# Tuning a helical minibinder against archease

A loop tyrosine, with an aromatic ring to pack against and backbone groups available for hydrogen bonds, was the landmark of this site on archease from Cyanophyceae. The binder was a 63-residue helical miniprotein.

Target sequence: MQPSDYSESGFEEIDHTADWSYRVWATSLEELFIQAALALFTLAGIQLVREIQVRREIQLHGVDYESLLVAWLNELLYLRESENLGFNRFEILALDAENLKVLMSGAPIHHWTKFIKAVTYHNLSINKTDRGFETTLVLDV

Starting binder: MSEAEREARRRALRNRRIYSWDFILNVARELREAGDASEKNRERLERVFAYYVKKYLEVKALE

Co-folded model of the target and the binder:
Amino acid sequence: MQPSDYSESGFEEIDHTADWSYRVWATSLEELFIQAALALFTLAGIQLVREIQVRREIQLHGVDYESLLVAWLNELLYLRESENLGFNRFEILALDAENLKVLMSGAPIHHWTKFIKAVTYHNLSINKTDRGFETTLVLDV
Amino acid sequence: MSEAEREARRRALRNRRIYSWDFILNVARELREAGDASEKNRERLERVFAYYVKKYLEVKALE
Repeated sequence: MQPSDYSESGFEEIDHTADWSYRVWATSLEELFIQAALALFTLAGIQLVREIQVRREIQLHGVDYESLLVAWLNELLYLRESENLGFNRFEILALDAENLKVLMSGAPIHHWTKFIKAVTYHNLSINKTDRGFETTLVLDV
Repeated sequence: MSEAEREARRRALRNRRIYSWDFILNVARELREAGDASEKNRERLERVFAYYVKKYLEVKALE
């Protein structure tokens, strides 16, 4: 289902493609990063344990905004694999073309429906729009 | 920074997926497979590869 009016920030899975991908849009780069991360957990069908709250602070360095985004999303997948953690709240503490610092809140995962192996660099571009920013992310499943 | 703090930082850096050899090999695979992708994306992958090789070597040097 595609809404007839897009919210100022959001995400949606792209249907009927050979690749599994999703579109993200937002009014700021910080919100674009947040929506991209929220989308990742939503597409995987991840449900978190309610009684336990976990916080992590991550600082990453990269070469541009696109590479930072991919690096962060893959780190989230790694935390799922190595610690069985998912996250549903994010606060961007610092973001520029080479640096990301983010505080993340979440919990252990008790259920998921789809396995995402990695987020790829395939045709990745963060584009400036009249509404802010948008990008399409291609997943390796 | 104390030596204990330096050691804790080194351990944290070693444990990041993006600073691992496996991540670098995956970037190399994407670069090899990007033959007819846009020139901009290929150039990004080249910069990403070089950057993470450098970071891997810097992390190894902390040991």

Both structures and outcomes were computed, not measured: every effect below rests on how a prediction rated the modelled interface. All mutations were in the binder, and each variant was built on and compared with the baseline, the best design up to that point.

## Around the target's Tyr121

With p.Glu30Met + p.Arg44Leu + p.Leu45Met + p.Tyr51Lys, computed binding went down. In the starting binder, Glu30 and Leu45 lay against target Tyr121, Arg44 formed salt bridges with target Asp64 and Glu66, and Tyr51 covered the target's His61, Gly62 and Val63. The variant could not be placed reliably. Losing polar anchors was a plausible cause, though no single mutation could be blamed.

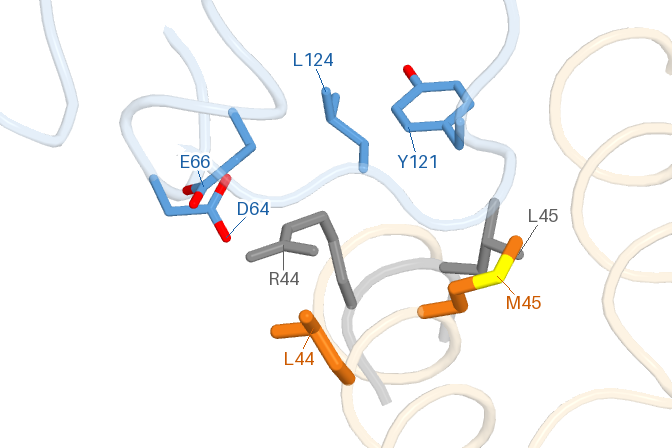
Binder p.Arg44Leu and p.Leu45Met on the baseline pose near target Asp64, Glu66 and Tyr121, with old side chains gray, new ones orange and target residues blue. These views use one predicted model apiece and draw its polar contacts as dashes; the discussion ignores those that don't recur across predictions.

On its own, p.Glu30His was predicted to bind more weakly. Glu30, on the binder's first helix, had rested on target Thr120 and Tyr121 and hydrogen-bonded to the Tyr121 backbone. Histidine left the pose uncertain, perhaps because its ring could not match a carboxylate's reach toward backbone NH groups.

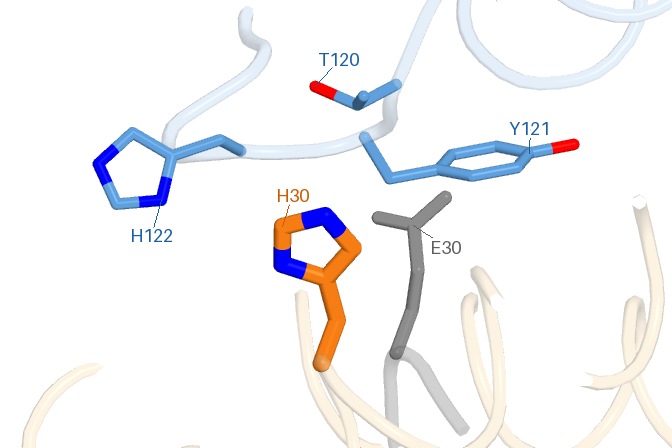
Binder p.Glu30His beside target Thr120, Tyr121 and His122.

The loop mutation p.Ala37Leu left computed binding about unchanged and was not kept. Alanine had grazed target Asn123, and leucine merely grazed Tyr121. Binder Asn41 gained contact with target Leu124, while Arg47 lost its salt bridge to target Asp64.

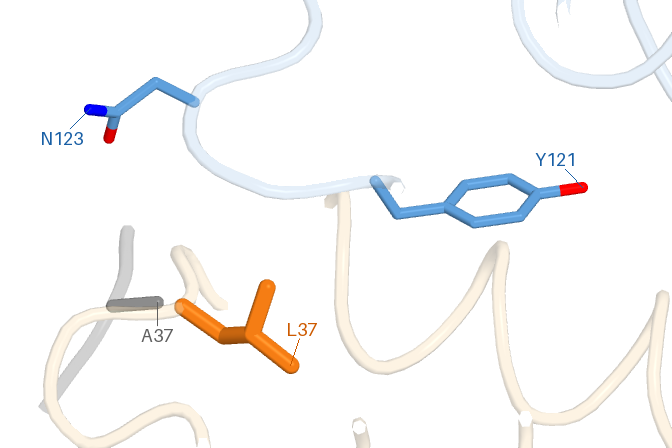
Binder p.Ala37Leu near target Tyr121 and Asn123.

## The second helix and the target's His61 to Glu66 stretch

The variant p.Tyr51Leu was predicted to bind far more tightly and became the baseline. Leucine covered the same target residues as tyrosine, His61, Gly62 and Val63, but the pose shifted. Binder Arg17 reached target Glu75, Tyr19 hydrogen-bonded to the target's His61 backbone, and Arg44 settled against target Tyr121. A more compact nonpolar side chain may have let the helices seat better.

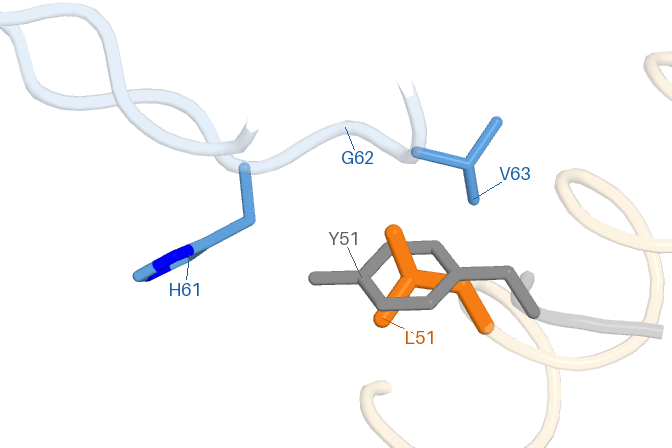
Binder p.Tyr51Leu against target His61, Gly62 and Val63.

Computed binding dropped steeply with p.Glu30His + p.Asp36Asn + p.Arg47Asp + p.Tyr52Phe, and no dependable pose emerged. Binder Asp36 and Tyr52 had contributed little contact, while Arg47 had held target Val63 through packing and a backbone hydrogen bond. Histidine at 30 had already fared poorly alone, and aspartate near target Asp64 may have added repulsion.

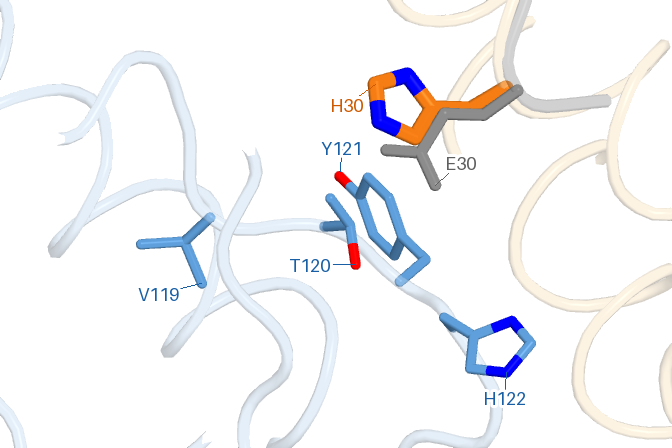
Binder p.Glu30His near target Thr120, Tyr121 and His122.

The single mutation p.Arg44Leu also sent computed binding far down. Arginine had paired with target Asp64 and Glu66, leaned on Tyr121 and hydrogen-bonded to the Leu124 backbone. Leucine offers neither charge nor a side-chain donor, which probably explains why the binder lost its defined position.

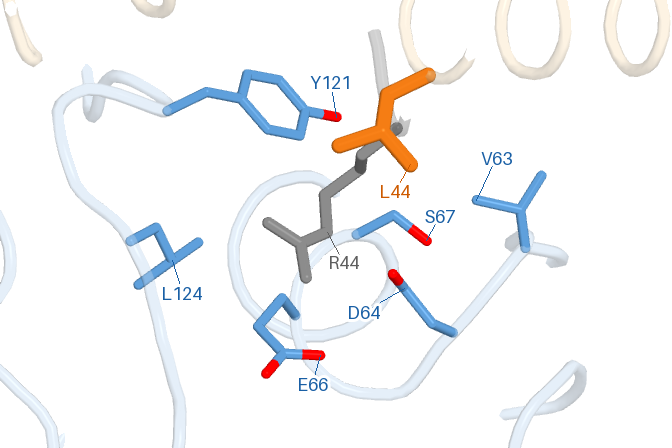
Binder p.Arg44Leu on the baseline pose, among target Asp64, Glu66, Tyr121 and Leu124.

For p.Arg17Phe + p.Phe23Ile + p.Arg47Trp + p.Val48Met, the prediction was weaker binding. The binder adopted a different pose. Position 17 gave up target Glu75 and Tyr78, position 23 moved from Tyr78 to Tyr121, and Met48 stayed on Tyr121 as valine had. Trp47 spread across target His61 to Val63, Ser67 and Ala71, but that broad footprint did not translate into a better result.

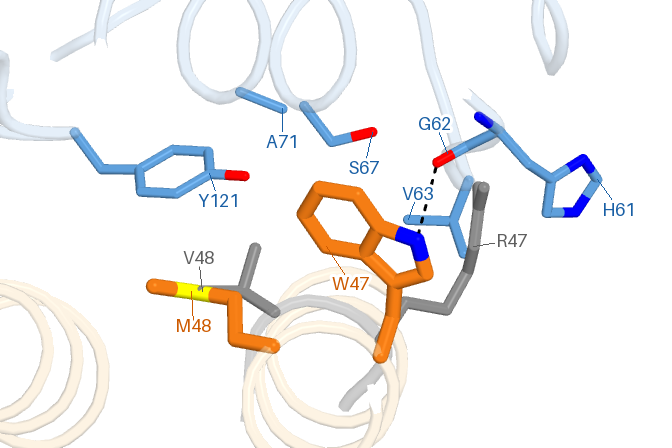
Binder p.Arg47Trp and p.Val48Met near target His61, Val63, Ser67 and Tyr121, with the old binder laid onto the new pose.

Computed binding went down with p.Leu51Thr. Where leucine had covered target His61 through Val63, threonine only brushed His61 and Val63. Smaller was therefore not automatically better, and the patch seemed to need leucine's nonpolar reach.

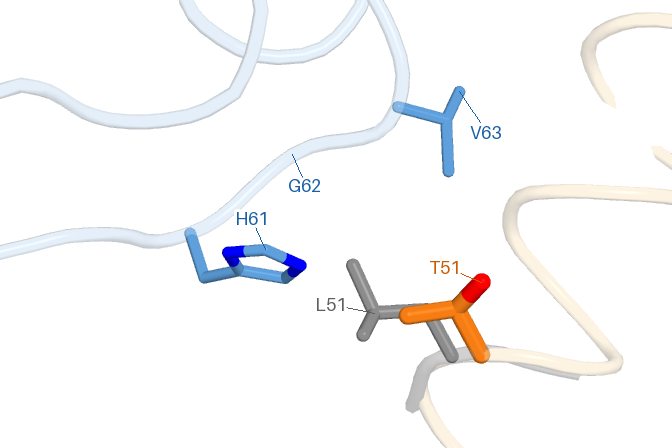
Binder p.Leu51Thr facing target His61, Gly62 and Val63.

The combination p.Arg44Met + p.Arg47Pro + p.Leu51Asn + p.Tyr52Phe was predicted to bind much more weakly, with no trustworthy placement. It removed the charge facing target Asp64 and Glu66, put proline inside a helix and made position 51 polar. Any of these could have mattered.

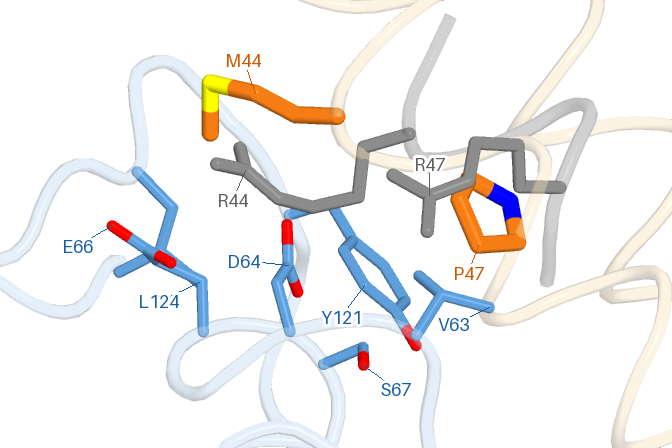
Binder p.Arg44Met and p.Arg47Pro on the baseline pose near target Val63, Asp64 and Glu66.

## The first helix and the target's Asn74 to Tyr78 face

With p.Phe23Met, computed binding rose sharply, and this variant took over as baseline. Phenylalanine had sat against target Tyr78, whereas methionine only skimmed Asn74. As the pose shifted, binder Arg16 replaced Arg17 on target Glu75 and Tyr78, and Tyr19 hydrogen-bonded to the target's Asn74 backbone. The gain probably came from the rearrangement that a slimmer, flexible side chain allowed.

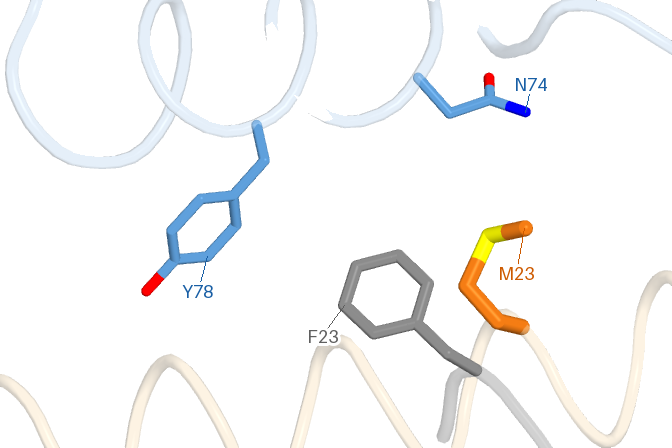
Binder p.Phe23Met beside target Asn74 and Tyr78.

Far weaker binding was predicted for p.Tyr19Trp + p.Met23Phe + p.Asn41Arg + p.Arg47Pro, whose pose was unresolved. The variant restored the bulky ring at 23 and replaced Tyr19, which had touched target Asn74 and Tyr78. It also enlarged a residue near target Asn123 and again introduced a helical proline, so the causes could not be separated.

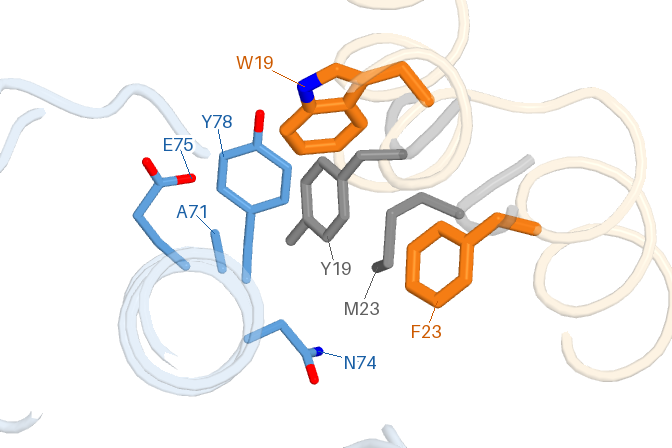
Binder p.Tyr19Trp and p.Met23Phe on the baseline pose near target Asn74, Glu75 and Tyr78.

The mutation p.Leu25Glu brought a large fall in computed binding. Neither side chain touched the target consistently, so direct contacts did not explain it. The pose shifted, however: binder Arg17 reclaimed target Glu75 and Tyr78 from Arg16, and Tyr19 lost its hydrogen bond to target Asn74. Leu25 may have supported the binder's own helix packing.

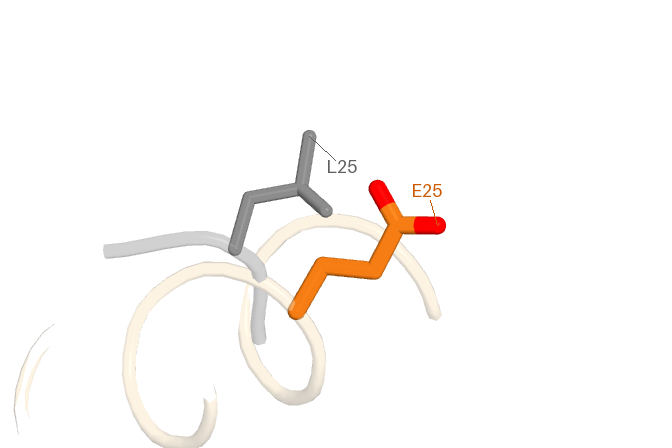
Binder p.Leu25Glu, with no target residue close enough to be drawn.

## Across both helices

Computed binding was much lower for p.Arg29Lys + p.Arg47Gln + p.Val48Phe + p.Tyr52Leu, which gave no reliable pose. In the baseline, Arg29 had paired with target Asp140, Arg47 had held Val63, Val48 had fitted against Tyr121, and Tyr52 had made only glancing contact. Crowding by phenylalanine was one possibility, but it was not tested alone.

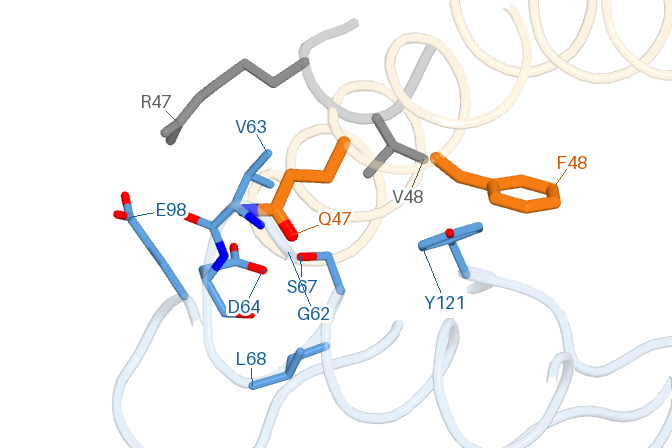
Binder p.Val48Phe and p.Arg47Gln on the baseline pose near target Val63, Ser67 and Tyr121.

The variant p.Ser20Leu + p.Asp36Asn + p.Asn41Gln + p.Glu46Arg was predicted to bind more tightly, and all four mutations entered the baseline. Positions 20, 36 and 46 had no persistent target contact before or after. Asn41 had skimmed target Asn123 and Leu124, while the longer Gln41 hydrogen-bonded to the Tyr121 backbone. Binder Leu51 also gained packing on target Gly62, and Arg47 lost its hydrogen bond to Val63. Gln41 offered a tempting explanation, but the credit belonged to the set.

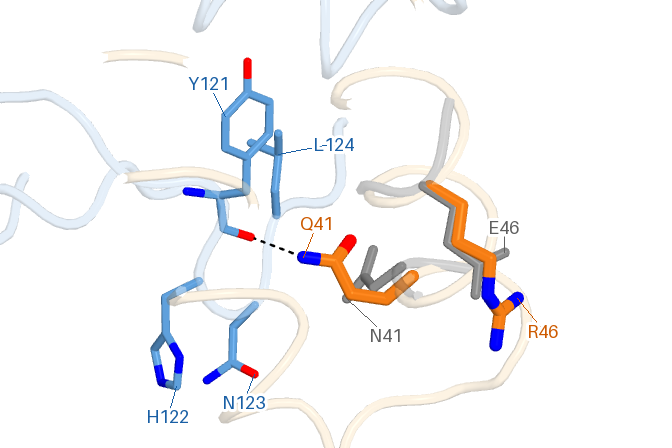
Binder p.Asn41Gln and p.Glu46Arg, with target Tyr121, His122, Asn123 and Leu124.

After p.Tyr19Val, computed binding went far down. Tyrosine had lain on target Glu75 and Tyr78 while hydrogen-bonding to the Asn74 backbone, and valine kept only the Tyr78 contact. Neighboring Arg16 and Met23 lost contacts too, and hydrogen bonds gained by binder Arg47 and Tyr52 did not compensate. Both the ring's reach and its hydroxyl probably mattered.

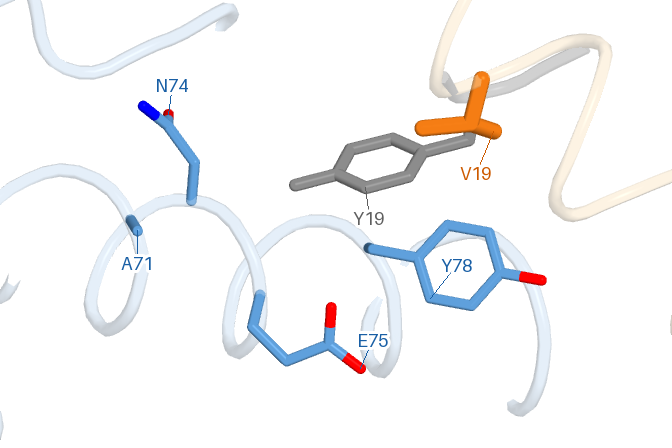
Binder p.Tyr19Val against target Asn74, Glu75 and Tyr78.

Predicted binding held roughly level with p.Arg47Lys, so arginine stayed. Both side chains rested on target Val63, suggesting that the long aliphatic stem they share was sufficient in this pose.

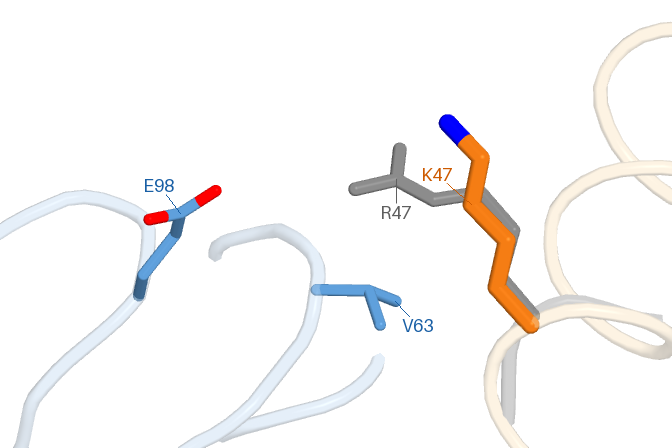
Binder p.Arg47Lys near target Val63 and Glu98.

With p.Asn15His + p.Met23Asn + p.Glu30Gln + p.Val48Glu, the binder was predicted to bind far more weakly and could not be positioned with confidence. Asn15 had only grazed target Tyr78, but Met23 had packed against Asn74, and Glu30 had hydrogen-bonded to the Tyr121 and His122 backbone. Neutralizing Glu30 or placing a charge where Val48 met target Tyr121 could each have been costly, though neither was isolated.

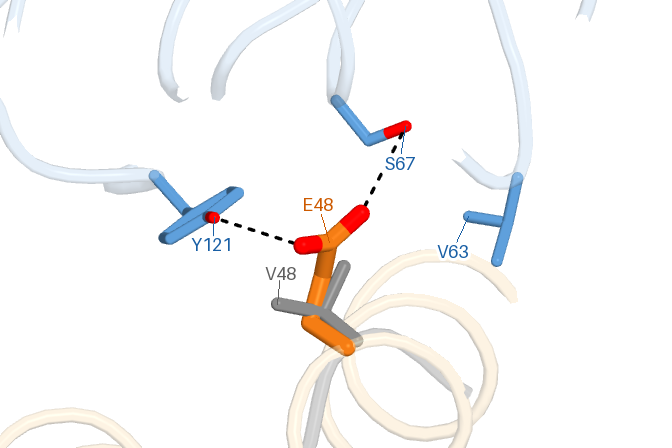
Binder p.Val48Glu near target Val63, Ser67 and Tyr121.

## What this target wants from a binder

The best design carried p.Ser20Leu + p.Phe23Met + p.Asp36Asn + p.Asn41Gln + p.Glu46Arg + p.Tyr51Leu. It had a confidently modelled interface and was predicted to bind far more tightly than the start.

Its sequence: MSEAEREARRRALRNRRIYLWDMILNVARELREAGNASEKQRERLRRVFALYVKKYLEVKALE

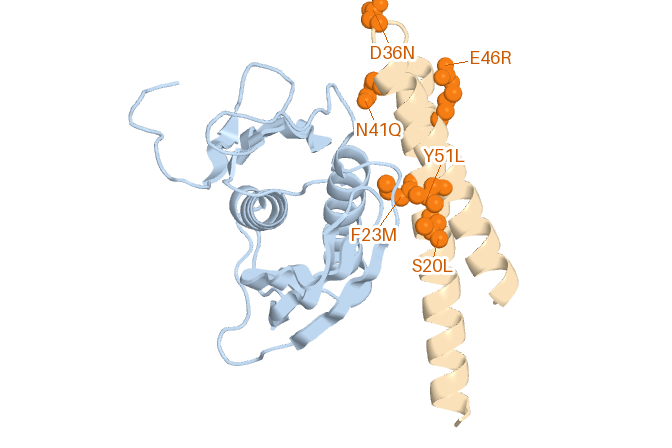
The whole final complex, with the target pale blue, the binder pale orange and side chains that differ from the start as orange spheres.

The predictions favored surrounding target Tyr121 with nonpolar Leu45 and Val48, while Glu30 and Gln41 hydrogen-bonded to its loop's backbone. They favored arginine at binder position 44 for the acidic Asp64 and Glu66, and a medium-sized hydrophobe at 51 for His61 and Gly62. Either arginine or lysine served at 47. On the target's Asn74 to Tyr78 face, they favored tyrosine at 19 and flexible methionine at 23, with Arg16 pairing with Glu75.

The clearest things to avoid, by these predictions, were histidine at 30, leucine at 44, tyrosine or threonine at 51, phenylalanine at 23, valine at 19 and glutamate at the non-contacting position 25. Helical prolines and bulky or charged residues at 48 were also suspect, though they appeared only alongside other mutations.